A phenylalanine on a loop of the target, an MmcQ/YjbR family DNA-binding protein from Bacteroidota, meets the framework, CDR2 and CDR3 of the starting nanobody at once.

Target: MNIEEFRDFCLSLPDTYEKMPFSGFFKNADSILVFYVGTKMFCFFDINKFDKCTLKCNPDEIEQLKANYQAVEAPFNLSKKYWVGIRFNEDMPDDKIKAYVKQSYDLVASSQKNKLVK

Starting nanobody: EVQLVESGGGVVQPGGSLRLSCAASGFTISSHAMYWYRQAAGIERELIASILKDGSTEYVDSVKGRFTISRDNSENTMYLQMNSLRAEDTGLYYCAANKSPYALYPFDEDDLYWGQGTLVTVSS

In silico complex, binder last:
Amino acid sequence: MNIEEFRDFCLSLPDTYEKMPFSGFFKNADSILVFYVGTKMFCFFDINKFDKCTLKCNPDEIEQLKANYQAVEAPFNLSKKYWVGIRFNEDMPDDKIKAYVKQSYDLVASSQKNKLVK
Amino acid sequence: EVQLVESGGGVVQPGGSLRLSCAASGFTISSHAMYWYRQAAGIERELIASILKDGSTEYVDSVKGRFTISRDNSENTMYLQMNSLRAEDTGLYYCAANKSPYALYPFDEDDLYWGQGTLVTVSS
């Protein structure tokens, strides 16, 4: 999966938009692309590296995901209780990465009083 | 309970100076990334300055060289020194802090503590 395919998938989810909230301000986060639904992010990655994404995950799954996939690691600069990093193009299939992006979207969208998509 | 209380806003002529204060309680400011935002009438609130735990600072280009963010850890207070003020600097100024001491970036506004804002008016 390439950067355009991943970006297109994230934006295909209902009522989503993208921002680069730190461009021109934080030098070390200048190239972070963030996907939102409502007022909350559900996924982000570095457009210059395209090495991994960070997304929200069910806390009950995180330890098992880390055990089952070498691609799964600690999130970039977020709570390890609710967030994971997933490396692209390693041992997790692209369809499974997309499934976890959709799960992150669902978790975030449902927490906003269901004013989105429904 | 966490509180951020801004003060020092007011009316000033172009070219003037103003110093804003943000008094914090309920957490130690040196343990969190802290920010100044401003909101001009009719536009979205914008991030203008940051100070990280290690004391490093960043500024939006429009205020570089004119504004200085600082803190006094013994008073648990952050400051914004604003020099060479312009009409474009008019707005409501907010201090903010990441709720988590481990967060380095303000991804979501809901993950920040917010002050109430202090109004700065630059007019002749």

That residue is target F26, close to F22 and F25. Numbering is sequential along each chain and follows no antibody scheme. Every structure and outcome here comes from computation, and none from measurement. Each step makes replacements in the parent, the best design so far.

## Step 1: Y105G

Q: What does Y105G do in CDR3?

A: It is expected to hurt. Binder Y105 rests against target F22, F26, A29 and F76, whereas the glycine variant cannot be placed reliably. The ring probably helps seat CDR3 on this aromatic patch, and the parent keeps it.

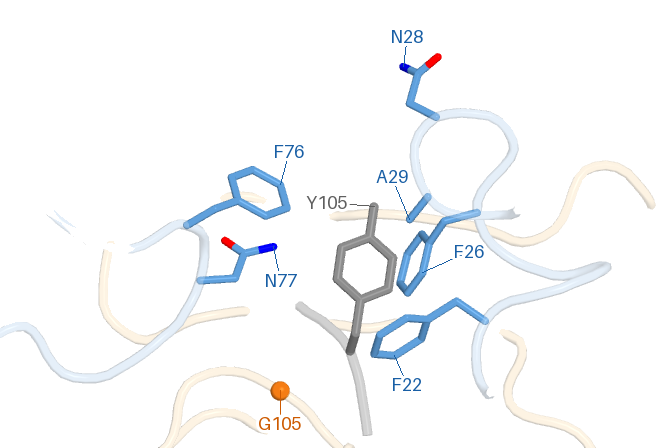
Y105G, with the old side chain gray, the new residue orange, and target residues including F22, F26 and F76 blue. Throughout, dashed lines are the polar contacts of just the one model drawn; only those that persist from model to model count as bonds in the text.

## Step 2: S100R

Q: How does S100R, earlier in CDR3, fare?

A: This replacement is expected to help and enters the parent. Neither serine nor arginine touches the target consistently at this stage, so the contacts leave the gain unexplained.

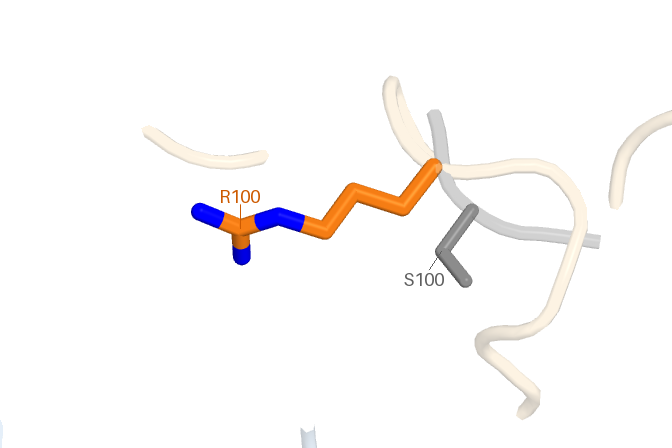
S100R, with no target residue near enough to draw.

## Step 3: K99P/L104E

Q: What follows from K99P/L104E in CDR3?

A: The pair is expected to help, and both carry forward. Position 99 has no lasting contact either way. E104 gives up leucine's packing against target N77 but keeps the backbone hydrogen bond to it. The backbone of binder Y105 now bonds to N77 too, and binder F107 reaches target I32. The loop may settle better, though neither replacement can claim sole credit.

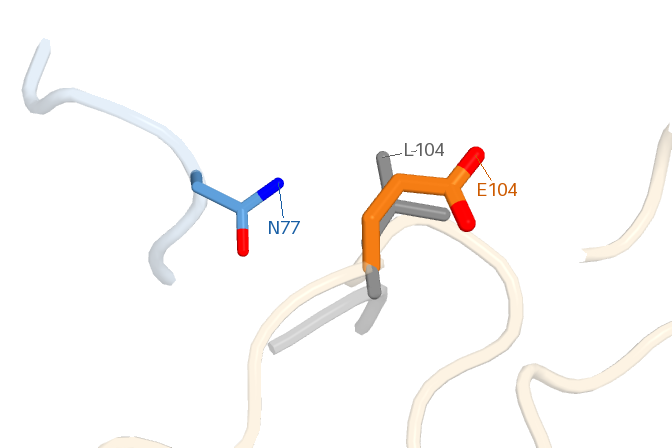
L104E beside target N77.

## Step 4: Y35S/Y102I/P106S

Q: What about Y35S/Y102I/P106S, spanning CDR1 and CDR3?

A: It is expected to hurt greatly and is dropped. In the parent, Y35 lies against target F26, Y102 grazes N77, and P106 fits against F22 and F26. The variant has no dependable placement, perhaps because serines offer those phenylalanines little nonpolar surface.

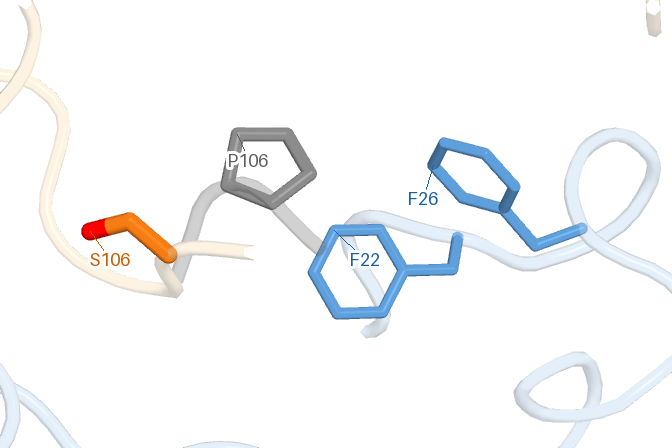
P106S overlaid on the parent's pose, with target F22 and F26.

## Step 5: S50R/P106S/D111P

Q: How does S50R/P106S/D111P compare with the parent?

A: The set is expected to hurt badly, so the parent stands. S50 in CDR2 sits against target F25 and F26, P106 against F22 and F26, and D111 has no regular partner. The variant's binding mode is uncertain. A long, charged arginine could crowd the rings, while losing P106 could loosen CDR3.

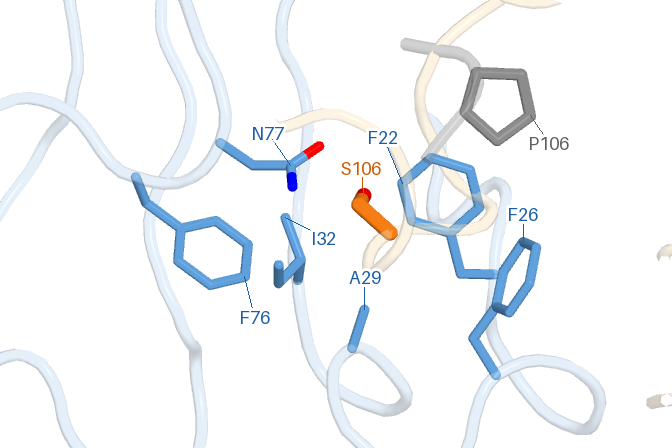
P106S on the parent's pose, among target residues including F22, F26 and I32.

## Step 6: P106V/D108W

Q: What happens with the hydrophobic pair P106V/D108W?

A: Together they are expected to hurt severely, and neither stays. Binder D108 only brushes target K40 and M41, while P106 nestles against F22 and F26. No convincing complex emerges afterward. Valine lacks proline's backbone constraint and tryptophan adds much bulk, so either could be responsible.

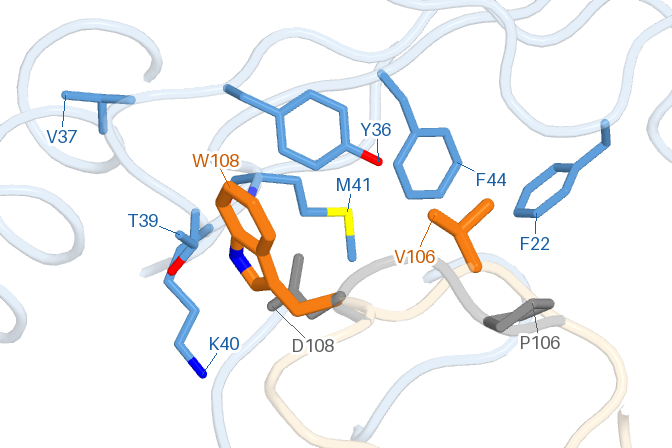
P106V/D108W on the parent's pose, near target F22, K40 and M41.

## Step 7: L52I/Y105G/D108R

Q: Where does L52I/Y105G/D108R lead?

A: It is expected to hurt greatly and is set aside. L52 in CDR2 merely skims target F26, but Y105 covers the aromatic patch and bonds to N77. The variant, again without that ring, has no settled placement, and arginine at 108 might also repel target K40.

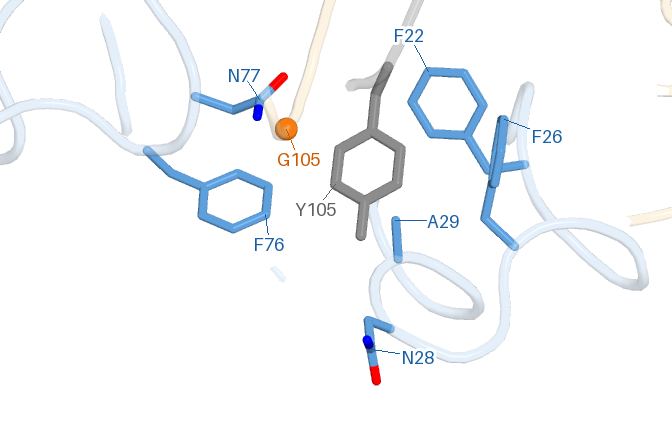
Y105G on the parent's pose, facing target F22, F26, F76 and N77.

## Step 8: E58T/Y102V/D111W

Q: What is the effect of E58T/Y102V/D111W?

A: These replacements are expected to hurt a great deal and are discarded. E58 in CDR2 lies along target F25 and F26, whereas Y102 hardly meets N77 and D111 has no stable contact. With no trustworthy structure for the variant, the cause remains open.

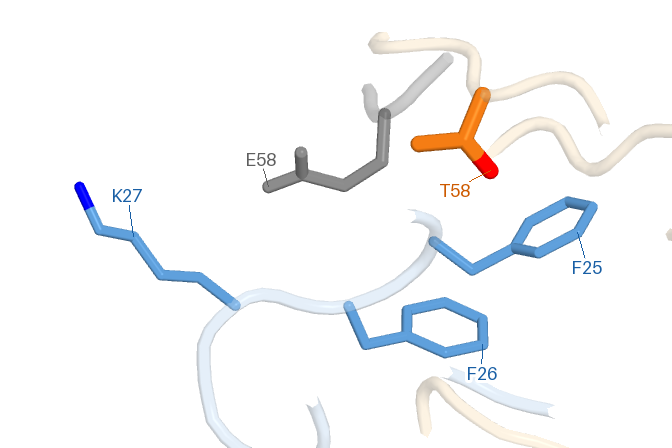
E58T beside target F25, F26 and K27.

## Step 9: H32R/K53R/S56T

Q: Does H32R/K53R/S56T, in CDR1 and CDR2, make a difference?

A: Yes, it is expected to help, and it becomes the parent. None of these positions steadily contacts the target before or after. Binder R100 and Y102, however, gain packing against target L78, which suggests an indirect effect on how CDR3 sits.

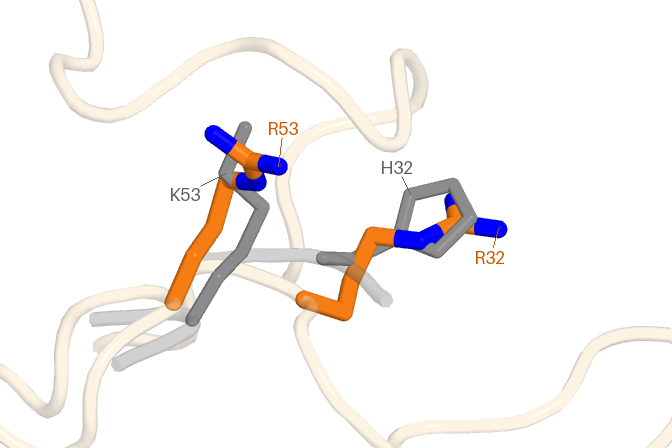
H32R/K53R, with the earlier binder laid onto the new pose and no target residue within drawing range.

## Step 10: E58N/E109K

Q: What comes of exchanging acidic residues through E58N/E109K?

A: The exchange is expected to hurt, leaving the parent unchanged. N58 retains glutamate's contacts with target F25 and F26, and position 109 stays without a steady partner. The losses lie elsewhere: binder Y35 and L52 come away from F26, and R100 from target S79.

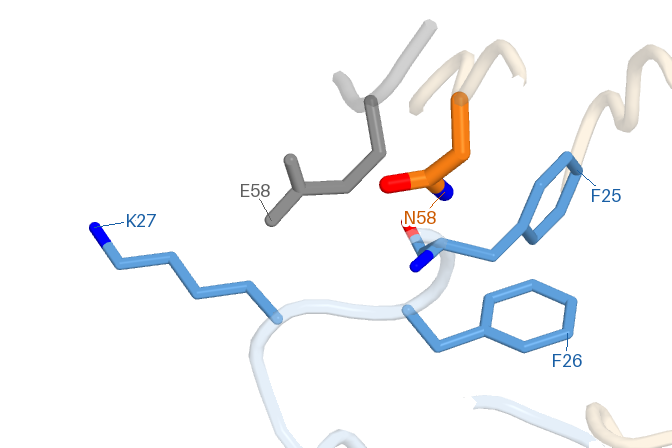
E58N with target F25, F26 and K27.

## Step 11: E104S

Q: How does E104S fare alone?

A: Serine is expected to hurt, so glutamate stays. The backbone bond to target N77 gives way to glancing contact with F26 and N77. Binder F107 loses I32 and N77, and R100 loses S79, although D108 gains M41. Since serine has the same backbone atoms, the side chain probably influences the loop's position.

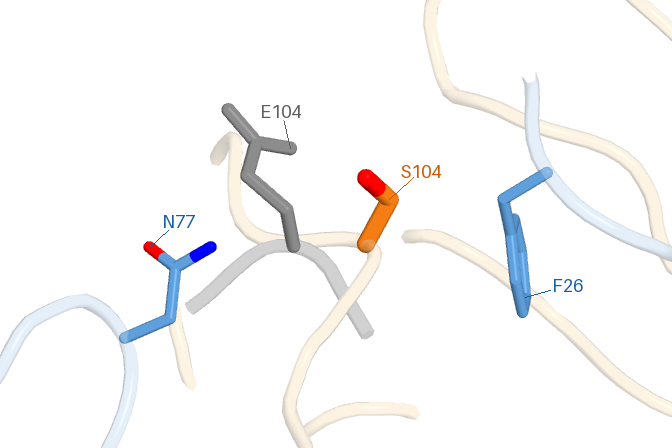
E104S near target F26 and N77.

## Step 12: S50I/P106W/D110Y

Q: What do the larger side chains of S50I/P106W/D110Y bring?

A: They are expected to hurt heavily and are not kept. Binder S50 and P106 both adjoin target F26, and D110 forms a salt bridge with K40. The variant cannot be positioned with confidence. The added bulk may not fit, and tyrosine cannot supply aspartate's charge.

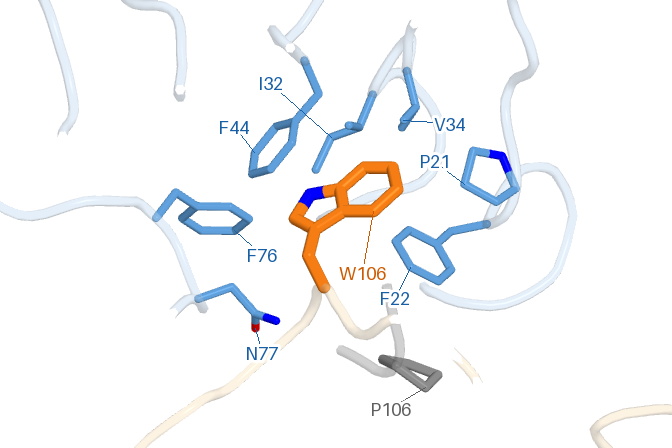
P106W on the parent's pose, among target residues including F22, I32 and F44.

## Step 13: E58N/Y102G/E109K

Q: What if the pair from step 10 returns as E58N/Y102G/E109K?

A: Now the combination is expected to help, and all three join the parent. N58 still meets target F25 and F26. Binder position 102 loses its packing against L78, as L52 does against F26, but R100 gains a hydrogen bond to the backbone of target N77. Only Y102G separates this variant from step 10, so it makes the difference in this background. Glycine may free the loop to bring R100 into place.

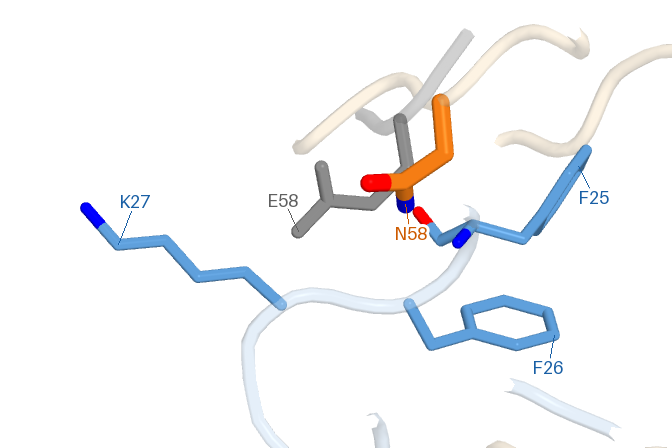
E58N next to target F25, F26 and K27.

## Step 14: R100E/F107M/D108G

Q: How does CDR3 respond to R100E/F107M/D108G?

A: The trio is expected to hurt sharply, and the parent is retained. Binder F107 fills a largely hydrophobic pocket of target F22, I32, V34, M41, F44, F76, N77 and L78; methionine misses I32, V34 and F76. E100 keeps S79 but loses L78 and the N77 bond. Salt bridges from both D108 and D110 to target K40 disappear. Any of these losses could contribute.

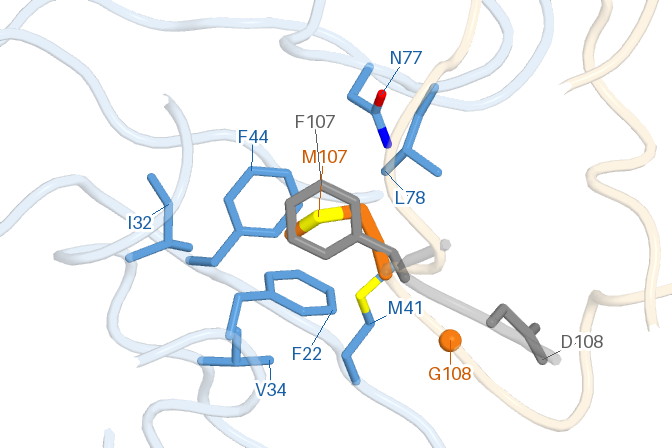
F107M/D108G with target residues including F22, V34, M41 and F44.

## Step 15: Y105T/F107N/D111G

Q: What results from Y105T/F107N/D111G?

A: It is expected to hurt greatly and goes no further. The binder loses the rings that cover the aromatic patch and fill the pocket, along with D111, which has no steady contact. No reliable arrangement is found, plausibly because small polar groups cannot replace that buried surface.

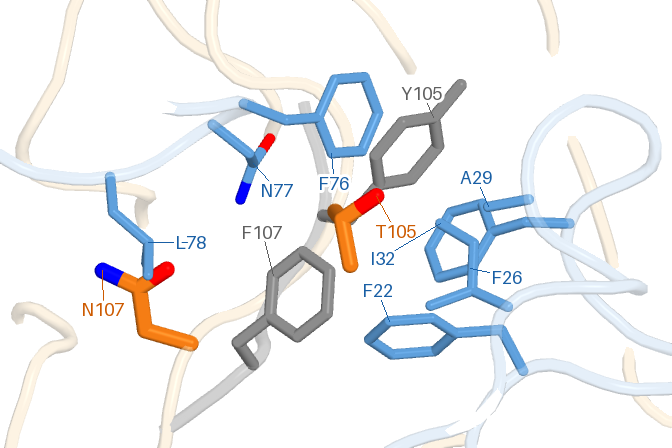
Y105T/F107N on the parent's pose, near target F22, F26, I32 and F76.

## Step 16: N58F/R100Q/F107Y

Q: What does N58F/R100Q/F107Y do?

A: This set is expected to hurt severely and is rejected. In the parent, N58 touches target F25 and F26, R100 bonds to N77, and F107 occupies the pocket. The variant's contacts are uncertain. Burying tyrosine's hydroxyl could be costly, but the other replacements may matter as much.

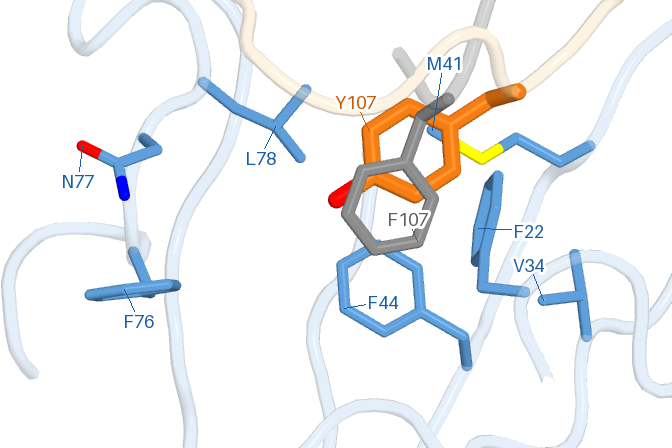
F107Y among target residues including F22, V34, M41 and F44.

## Step 17: Y59W/E104I/Y105T

Q: How does Y59W/E104I/Y105T turn out?

A: It is expected to hurt badly, so the parent remains. W59 in CDR2, like the tyrosine, only skirts target F25. I104 trades its N77 bond for packing against F26, while T105 keeps F22, F26 and A29 but loses F76 and N77. Binder F107 also slips from V34 and F76. New contacts, including a bond from binder N58 to the backbone of target F25, apparently do not compensate.

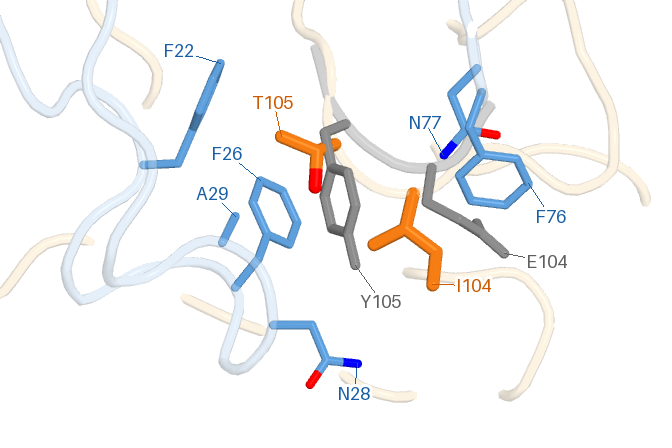
E104I/Y105T with target residues including F22, F26, F76 and N77.

## The resulting design

The best design comes from step 13 and carries H32R/K53R/S56T/E58N/K99P/S100R/Y102G/L104E/E109K. It is predicted to be far better than the start, with moderate confidence in its modelled interface.

Final nanobody: EVQLVESGGGVVQPGGSLRLSCAASGFTISSRAMYWYRQAAGIERELIASILRDGTTNYVDSVKGRFTISRDNSENTMYLQMNSLRAEDTGLYYCAANPRPGAEYPFDKDDLYWGQGTLVTVSS

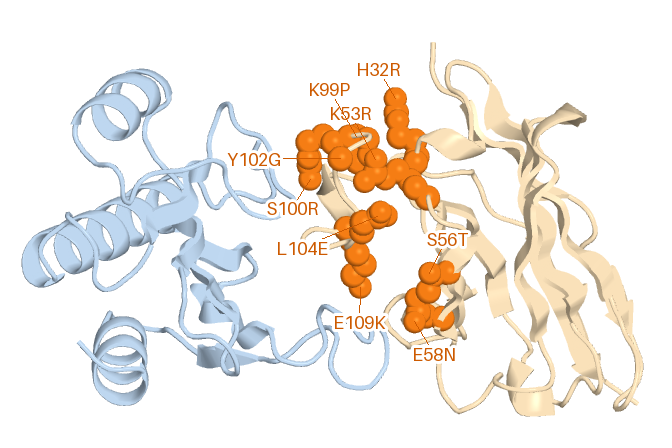
The whole final complex, with the target pale blue, the binder pale orange and side chains that differ from the start as orange spheres.

The predictions favor a CDR3 built around tyrosine at 105 for the target's aromatic patch, proline at 106 against F22 and F26, and phenylalanine at 107 in the hydrophobic pocket. Of these, only Y105 is tested alone. Binder Y35, L47, a small S50, N58 and V60 form the surface that receives target F25 and F26.

Around that core, the predictions favor arginine at 100 and glutamate at 104 beside target N77, aspartates at 108 and 110 facing target K40, and, in this background, glycine at 102. They argue against shrinking Y105 or putting serine at 104, and against combinations that replace P106 or F107, enlarge position 50, or remove the negative charges near K40.